# Fitting a helical minibinder to PxpB

The target was the 5-oxoprolinase subunit PxpB from Alphaproteobacteria, or possibly one domain of it: MNRRISYNLTEFGEHGWLAQVKSANDLVAAALFVNAVAGALRHLPGINDAVAGVDSVVLRFDPAVMAASAARKCFEDTLNNTSLTLTPPQRRIDIPVCYGGEYGPDLESLSKRLSFTNDDIIKKHASASYRVLTIGFAPGFMYLGPLDPALHVERLETPRVRVPAGSVGIAGAMTGVYSLSSPGGWRIIGRTPRKLFNPDNDDPFTFSPGDEIRFSPIDEDRFHAMEQGEQ

The starting design was a minibinder of 78 residues: MTKEEIIEAFEEFLAEIESFKPEFGEKFGGKNKKNIIESILSKFKLDWKEEFPGSEDEELLEEVVEIMKDELIKAFDD

Folding the sequences together gives this model.
């Protein structure tokens, strides 16, 4: 019964198809599934690219090699034949976070919105283990889940023009970490002093879909010590 | 955010990631410059709905995508 995922398939751009997963009760399963589908598609002849979001996957095909209907069939076959088996995480990454104040400007309003104390929100957020769902276009943005349902909240009505690098946010069933400064609409509850992007490494972003993430609360003194790096 | 503020923010953001483009392209599986750019743009379109309230504004999204495409073409031509 649960070996087959429900999806909608629509056109995407000039030579592409978009598959949107419909039954996303298990956010991690959906994310790992779409990532696996994208991986399988990338190696097929006539496929220019396959890119996964949190619960969607885009296929781009070469029209000189295959017709749109053939690409759709290939996509459907891959979607229908890919297993929903959850794989265990290969590694665990601990991320220190200073919550609230200037580091988490939305924590106080979130406390009022959800009727939890700041400390209750911090405990709920930091006590969970998260899986990396996908890596964002904003290079190295980590989409993480599942977020405790008690913390589910809509994005900001008016997004921020600039969210500081290291900011930790929540939106819907997800939490996430901004690796670089960028615009964003997530509610920001904390910030990590850890440098998440290392351009001198072979893998500049040291995490991948499926990795396990945990957050460790730190105070402001610790944040500044770590921000200086050598202390 | 106004349309102009969104565009400006993404222009600044693209300037920050310019030094990352070889590693960035590998993450999105492109085979040549054009394919890498299209991979980056495809990922951006998927992420747009997750990042911005009102992600249904298709006209704004397409305008931002064209600006990004132009900036990426310039970056890869260097």
């Amino acid at each position: 019964m649960n070996r087959r995922i429900s999806y909608n398939l629509t056109e995407f751009g000039e030579h592409g198809w978009l598959a949107q997963v419909k039954s996303a009760n298990d956010l991690v399963a959906a994310a790992l599934f779409v990532n696996a589908v994208a991986g399988a598609l990338r190696h097929l002849p006539g496929i220019n690219d396959a890119v996964a979001g949190v619960d969607s996957v885009v296929l781009r095909f070469d029209p000189a090699v295959m017709a749109a209907s053939a690409a759709r069939k290939c996509f459907e076959d891959t979607l229908n034949n890919t297993s929903l088996t959850l794989t265990p995480p290969q590694r665990r990454i601990d991320i220190p976070v200073c919550y609230g104040g200037e580091y988490g400007p939305d924590l106080e309003s979130l406390s009022k919105r959800l009727s939890f104390t700041n400390d209750d929100i911090i405990k709920k957020h930091a006590s969970a283990s998260y899986r990396v769902l996908t890596i964002g276009f904003a290079p190295g943005f980590m989409y993480l889940g599942p977020l405790d349902p008690a913390l589910h909240v809509e994005r900001l009505e008016t997004p921020r023009v600039r969210v500081p690098a290291g900011s930790v946010g929540i939106a819907g069933a997800m939490t996430g970490v901004y690796s670089l400064s960028s615009p964003g609409g997530w509610r920001i509850i904390g910030r990590t002093p850890r440098k998440l992007f290392n351009p001198d490494n072979d893998d500049p972003f040291t995490f991948s879909p499926g990795d396990e993430i945990r957050f460790s609360p730190i105070d402001e003194d610790r944040f500044h010590a770590m921000e200086q790096g050598e202390q | 955010m106004t349309k102009e503020e969104i565009i400006e923010a993404f222009e600044e953001f693209l300037a920050e990631i310019e030094s990352f483009k070889p590693e960035f392209g590998e993450k999105f599986g492109g085979k040549n410059k054009k394919n890498i750019i299209e991979s980056i743009l495809s990922k951006f379109k998927l992420d747009w709905k997750e990042e911005f309230p009102g992600s249904e504004d298709e006209e704004l999204l397409e305008e931002v995508v064209e600006i990004m495409k132009d900036e990426l073409i310039k970056a890869f031509d260097d």

The site spanned strands and loops of the target. Binder helix 1 lay along the target loops carrying Pro139, Val161 and Pro183, while helix 2 ran from target Asn48 and Arg60 past Phe137 to Tyr143 and Arg155.

Each mutant was made from the best design so far, called the template, and compared with it. All structures and effects on binding were computed, and none has been tested experimentally.

## Helix 1 and the surface around target Phe137

The first mutant changed Ala9 to Leu and Lys31 to Tyr, and it scored below the template. In helix 1, Ala9 had rested against target Val161 and Pro183, but leucine kept only Pro183, and binder Phe13, Ile17 and Phe20 also lost contacts. Tyr31, in a loop, found no steady partner. The larger side chain at position 9 may have nudged the helix away.

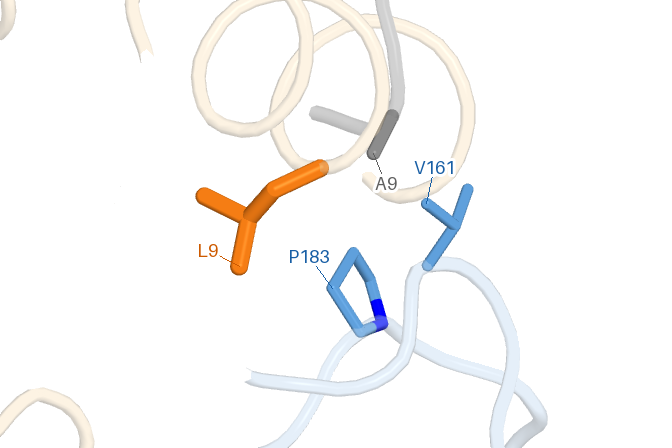
Ala9 to Leu beside target Val161 and Pro183, with the old side chain gray, the new one orange and target residues blue. The close-ups each come from a single predicted structure, whose polar contacts are dashed; some don't hold up in repeat predictions, and the text doesn't count them.

Changing Phe10 to Tyr, Asp47 to Leu and Glu50 to Leu left predicted binding about the same. Tyr10 added a contact with target Phe137. On helix 2, both leucines lay against target Tyr143, but Asp47's hydrogen bond to the target Phe137 backbone and Glu50's salt bridge to target Arg155 were gone. Gains and losses may have cancelled, and the template stayed.

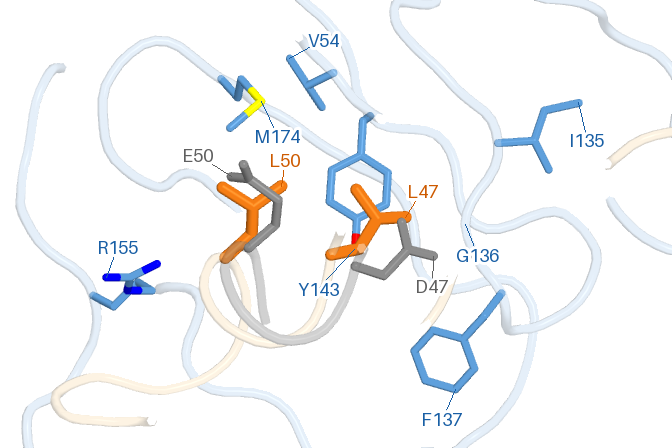
Glu50 to Leu and Asp47 to Leu near target Phe137, Tyr143 and Arg155.

With Lys3 to Asp, Ala9 to Gly and Phe10 to Tyr, the modelled interaction got stronger. Asp3, like the lysine, had no steady contact, and Gly9 only grazed the target. Tyr10 reached target Phe137 and Ser182 as well as Pro183, while binder Glu12 gained hydrogen bonds to target Ser181. Removing a methyl group may have let helix 1 settle against this loop, though no change was tested alone. This mutant became the template.

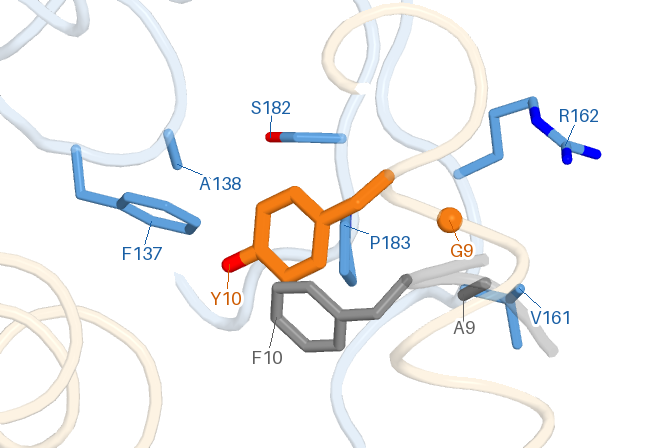
Phe10 to Tyr and Ala9 to Gly near target Phe137, Val161, Ser182 and Pro183.

The combination of Tyr10 to Ser, Phe13 to Thr and Glu51 to Met scored far below the new template. Ser10 lost target Phe137 and Ser182, Thr13 lost target Pro139, and the binder shifted, giving up Glu12's new hydrogen bonds. Met51, in helix 2, touched target Phe137, where the glutamate had made only glancing contacts nearby. Removing two aromatic rings probably hollowed out the binding face.

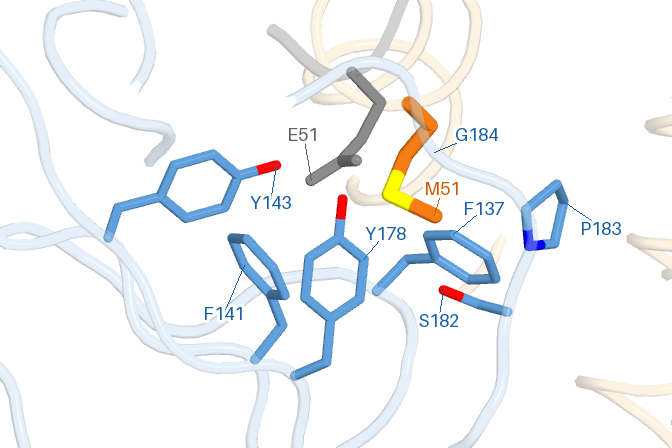
Glu51 to Met among target Phe137, Phe141, Tyr143 and Tyr178.

## Helix 2 and the target's strands

Glu8 to Met, Asn35 to Phe and Glu38 to Asp together made no clear difference to predicted binding and were not kept. Met8 had no lasting contact. Phe35 still leaned on target Asn48 but could not hydrogen bond to its backbone, while Asp38 turned a packing contact with target Arg60 into a salt bridge, perhaps an even trade.

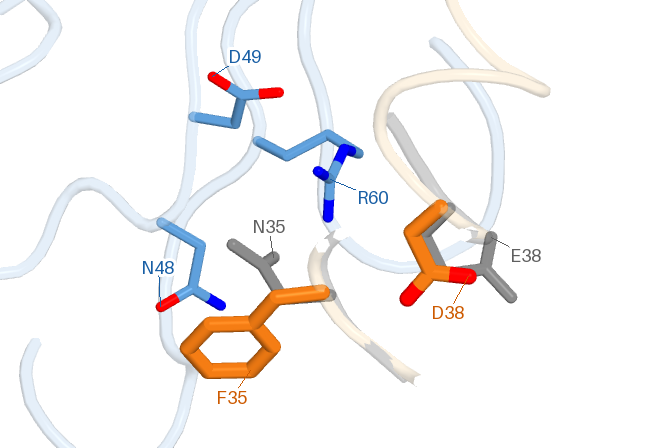
Asn35 to Phe and Glu38 to Asp beside target Asn48, Asp49 and Arg60.

Changing Glu23 to Tyr and Glu51 to Gln was predicted to improve binding. Neither glutamate had been firmly engaged in the template. Tyr23, on helix 1, now met target Phe205, and Gln51 hydrogen bonded to target Tyr143 and Tyr178, with a backbone bond to target Gly185. A neutral amide can both donate and accept hydrogen bonds and is easier to bury than a carboxylate, which may suit this aromatic pocket. Both changes were carried forward.

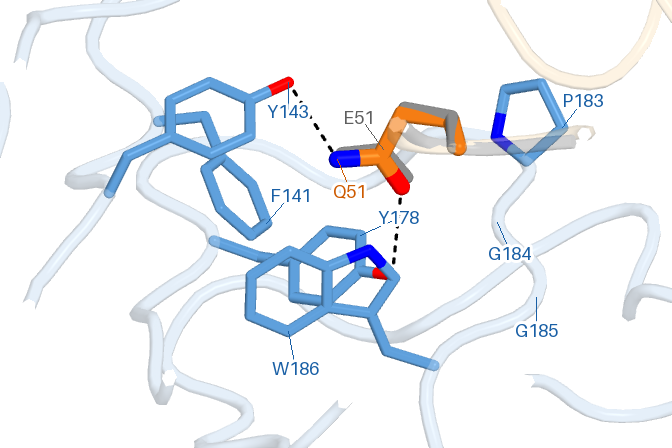
Glu51 to Gln among target Tyr143, Tyr178, Gly185 and Trp186.

A mutant with Tyr10 to Val, Phe20 to Ser and Leu46 to Glu was predicted to bind far worse. It could not be placed reliably on the target, so only the old contacts offer clues. Tyr10 had covered target Phe137 and Pro183, Phe20 target Pro139, Leu180 and Phe197, and Leu46 target Val51 and Val58. Stripping two rings and putting a charge opposite valines probably undermined all three hydrophobic patches.

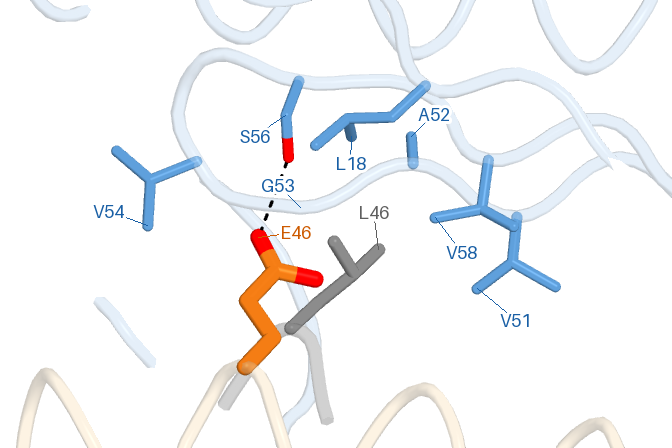
Leu46 to Glu with target Val51, Ala52 and Val58.

## Around target Ile135 and Phe205

After Tyr23 to Trp and Asn35 to Gln, the design scored level with the template, which was retained. The larger ring kept target Phe205 and extended to Asp203 and Pro204. Gln35 hydrogen bonded to target Asn48, but both it and binder Ser39 lost their bonds to target Arg60, possibly offsetting the gain.

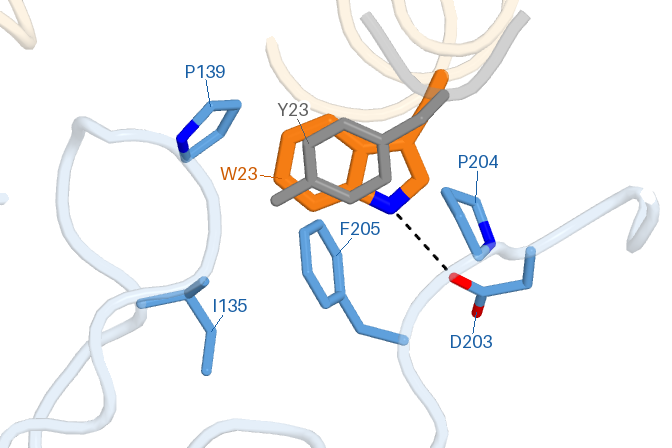
Tyr23 to Trp near target Asp203, Pro204 and Phe205.

Lys27 to Phe with Glu38 to Gln left the modelled interaction essentially unchanged. Phe27, on helix 1, reached target Ile135 where lysine had no steady partner, and Gln38 lay against target Arg60 as glutamate had. The extra hydrophobic contact brought no evident benefit, and neither change was adopted.

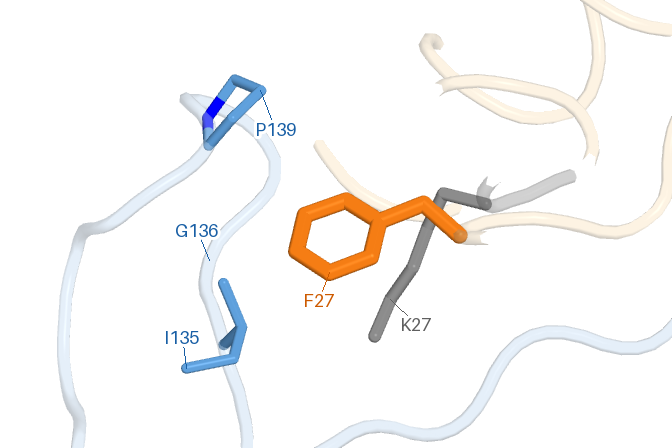
Lys27 to Phe beside target Ile135, Gly136 and Pro139.

Changing Glu12 to Leu, Phe20 to Trp and Lys43 to His was predicted to impair binding. Leu12 lost the hydrogen bonds to target Ser181, and Trp20 no longer touched target Phe197. From helix 2, Lys43 had bonded to target Thr134 and the backbones of target Ala52 and Ile135. Histidine kept only the Ile135 bond, suggesting that its short, rigid side chain could not replace lysine's flexible reach.

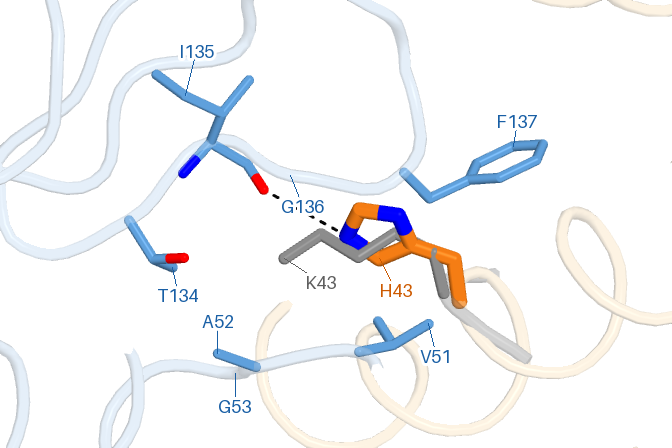
Lys43 to His among target Ala52, Thr134, Ile135 and Phe137.

With Glu5 to Arg, Lys43 to Arg and Glu50 to Ser, the modelled interaction got much weaker. Arg5 still touched target Val161. Arg43 preserved lysine's charge but none of its hydrogen bonds, and it sat near the like charge of target Arg42. Ser50 kept its backbone bonds while losing target Val54 and the salt bridge to target Arg155. Either helix 2 change could have been costly.

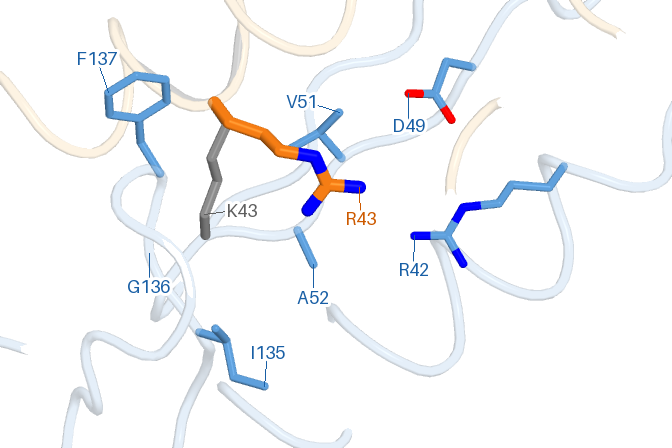
Lys43 to Arg near target Arg42, Val51, Ala52 and Ile135.

## The binder's loops and the strand at target Val51

The mutant carrying Ile6 to Tyr, Phe28 to Tyr and Pro53 to Asp scored above the template and replaced it. Ile6, in helix 1, had only brushed target Pro183, whereas tyrosine lay against both that proline and target Pro159. In the binder's loops, Tyr28 kept the contact with target Val51 and Asp53 the one with target Arg155. Aromatic rings stack well on prolines, making Tyr6 a plausible contributor, but the three effects were not separated.

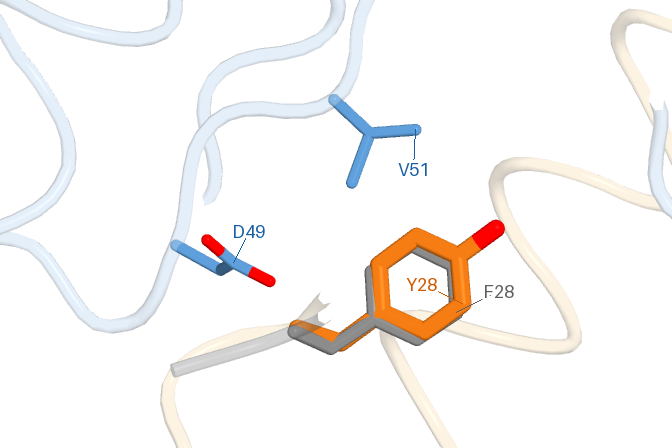
Phe28 to Tyr beside target Asp49 and Val51.

Pairing Asn35 to Tyr with Leu46 to Ser gave a design predicted to bind worse. Tyr35 stayed against target Asn48 but lost asparagine's hydrogen bonds to it and to target Arg60. Ser46 only skimmed target Gly53 and let go of target Val51 and Val58, probably being too small and polar to cover them.

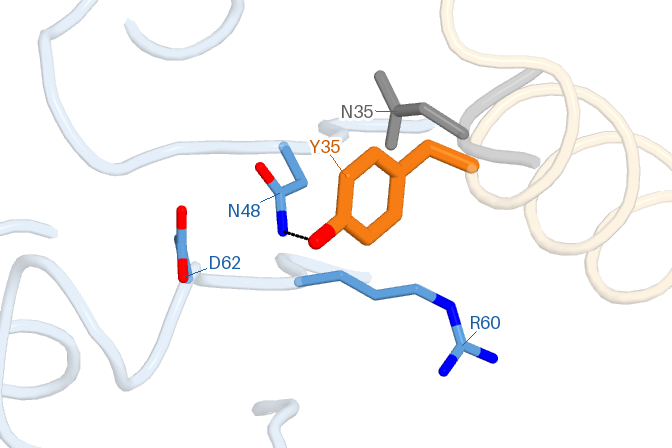
Asn35 to Tyr near target Asn48, Arg60 and Asp62.

## Around target Tyr143 and Arg155

Glu38 to Val, Leu46 to Val and Asp47 to Met were together predicted to impair binding severely. Val38 still touched target Arg60, but the shorter Val46 lost target Val51. Met47 remained against target Tyr143 without aspartate's hydrogen bond to the target Phe137 backbone, and binder Asn35 came away from target Asn48. Helix 2 appeared to have loosened at several points.

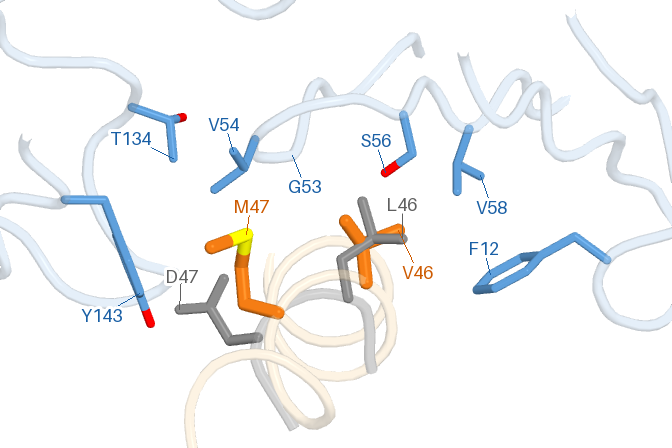
Asp47 to Met and Leu46 to Val near target Gly53, Val58, Thr134 and Tyr143.

Changing Asp47 to Leu, Lys49 to Ser and Glu50 to Leu made the modelled interaction weaker. Ser49 gained a backbone bond to target Arg155 and Leu50 reached target Met174, but the hydrogen bond to target Phe137 and the salt bridge to target Arg155 disappeared. The same leucines had earlier been neutral alongside Phe10 to Tyr. That tyrosine may have masked their cost, although Ser49 and the different template cloud the comparison.

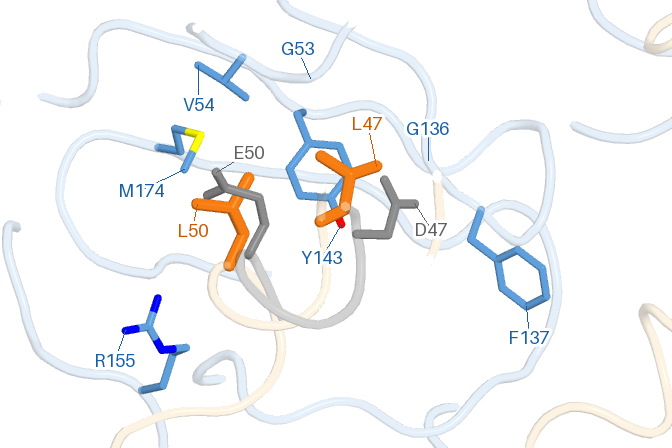
Glu50 to Leu and Asp47 to Leu among target Phe137, Tyr143, Arg155 and Met174.

A mutant with Gly9 to Ser, Ser39 to Glu and Glu50 to Ala scored far below the template. Ser9 pressed on target Val161 and Pro183, while binder Glu5 and Glu8 lost their contacts nearby. Glu39 gave up serine's hydrogen bonds to target Asp49 and Arg60 and lay against that aspartate, a probably unfavorable meeting of acids. Ala50 could not form the salt bridge to target Arg155.

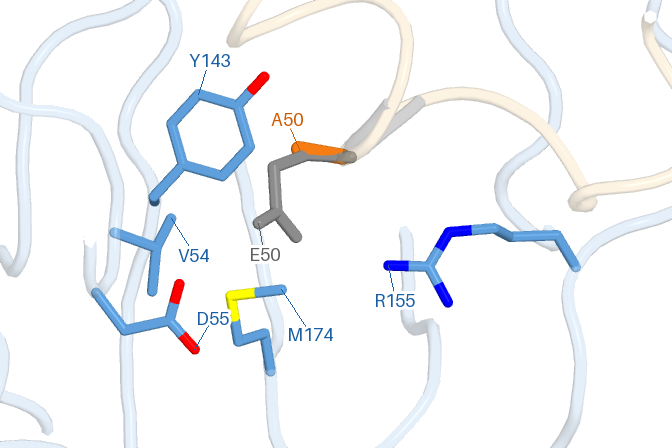
Glu50 to Ala beside target Val54, Tyr143 and Arg155.

With Gly9 to Tyr, Glu38 to Tyr and Phe52 to Glu, the binder was predicted to bind much worse. Tyr9 met target Ser182 and Pro183, but binder Tyr6 lost that proline, again hinting at crowding. Tyr38 kept target Arg60. In the loop after helix 2, Phe52 had covered target Pro159, Pro183 and Gly184, whereas glutamate hardly reached the prolines and presumably suited their nonpolar rings poorly.

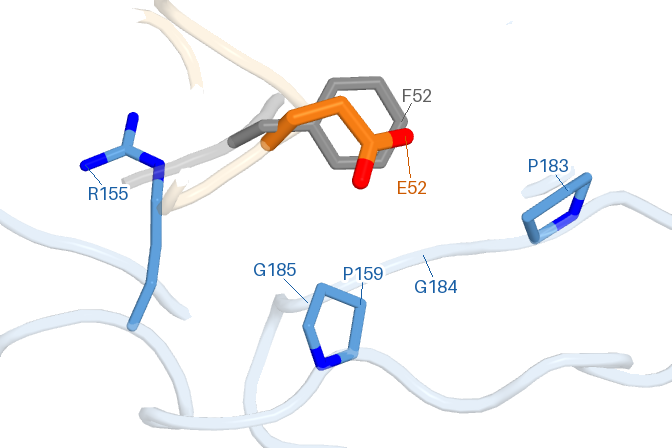
Phe52 to Glu near target Pro159, Pro183 and Gly184.

## The whole interface

The best design carried Lys3 to Asp, Ile6 to Tyr, Ala9 to Gly, Phe10 to Tyr, Glu23 to Tyr, Phe28 to Tyr, Glu51 to Gln and Pro53 to Asp. It scored far above the start, with a confidently predicted interface.

Its sequence was: MTDEEYIEGYEEFLAEIESFKPYFGEKYGGKNKKNIIESILSKFKLDWKEQFDGSEDEELLEEVVEIMKDELIKAFDD

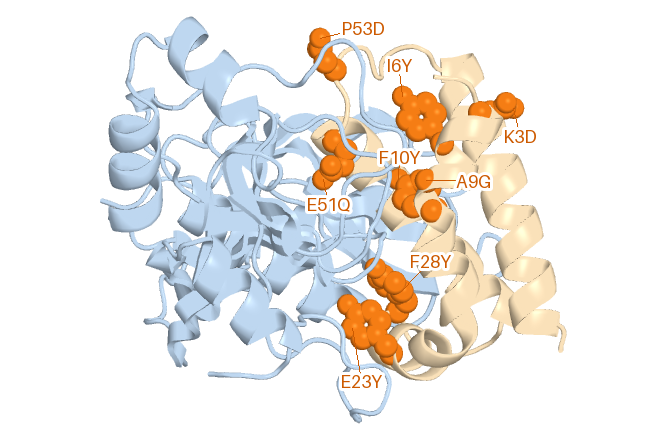
The final complex, with the target pale blue, the binder pale orange and side chains that differ from the start as orange spheres.

Because changes came in groups, the preferences of single positions remain inferences. Over the target's proline-rich loops, the predictions favored aromatic rings at binder positions 6, 10, 13, 20, 23 and 52, with glycine at 9 and a glutamate at 12 to hydrogen bond with target Ser181.

Along helix 2, they favored specific polar partners: a small Ser39 for target Asp49 and Arg60, Lys43 for target Thr134 and the nearby backbone, Asp47 for the target Phe137 backbone, Glu50 for target Arg155, and a neutral Gln51 for target Tyr143 and Tyr178. Binder Leu46 supplied hydrophobic cover for target Val51 and Val58, while binder positions 27, 35 and 38 tolerated some variety.

The predictions argued against enlarging binder position 9, replacing interface rings or Leu46 with small or charged residues, substituting even arginine for Lys43, and trading helix 2's polar bonds for hydrophobic contact alone.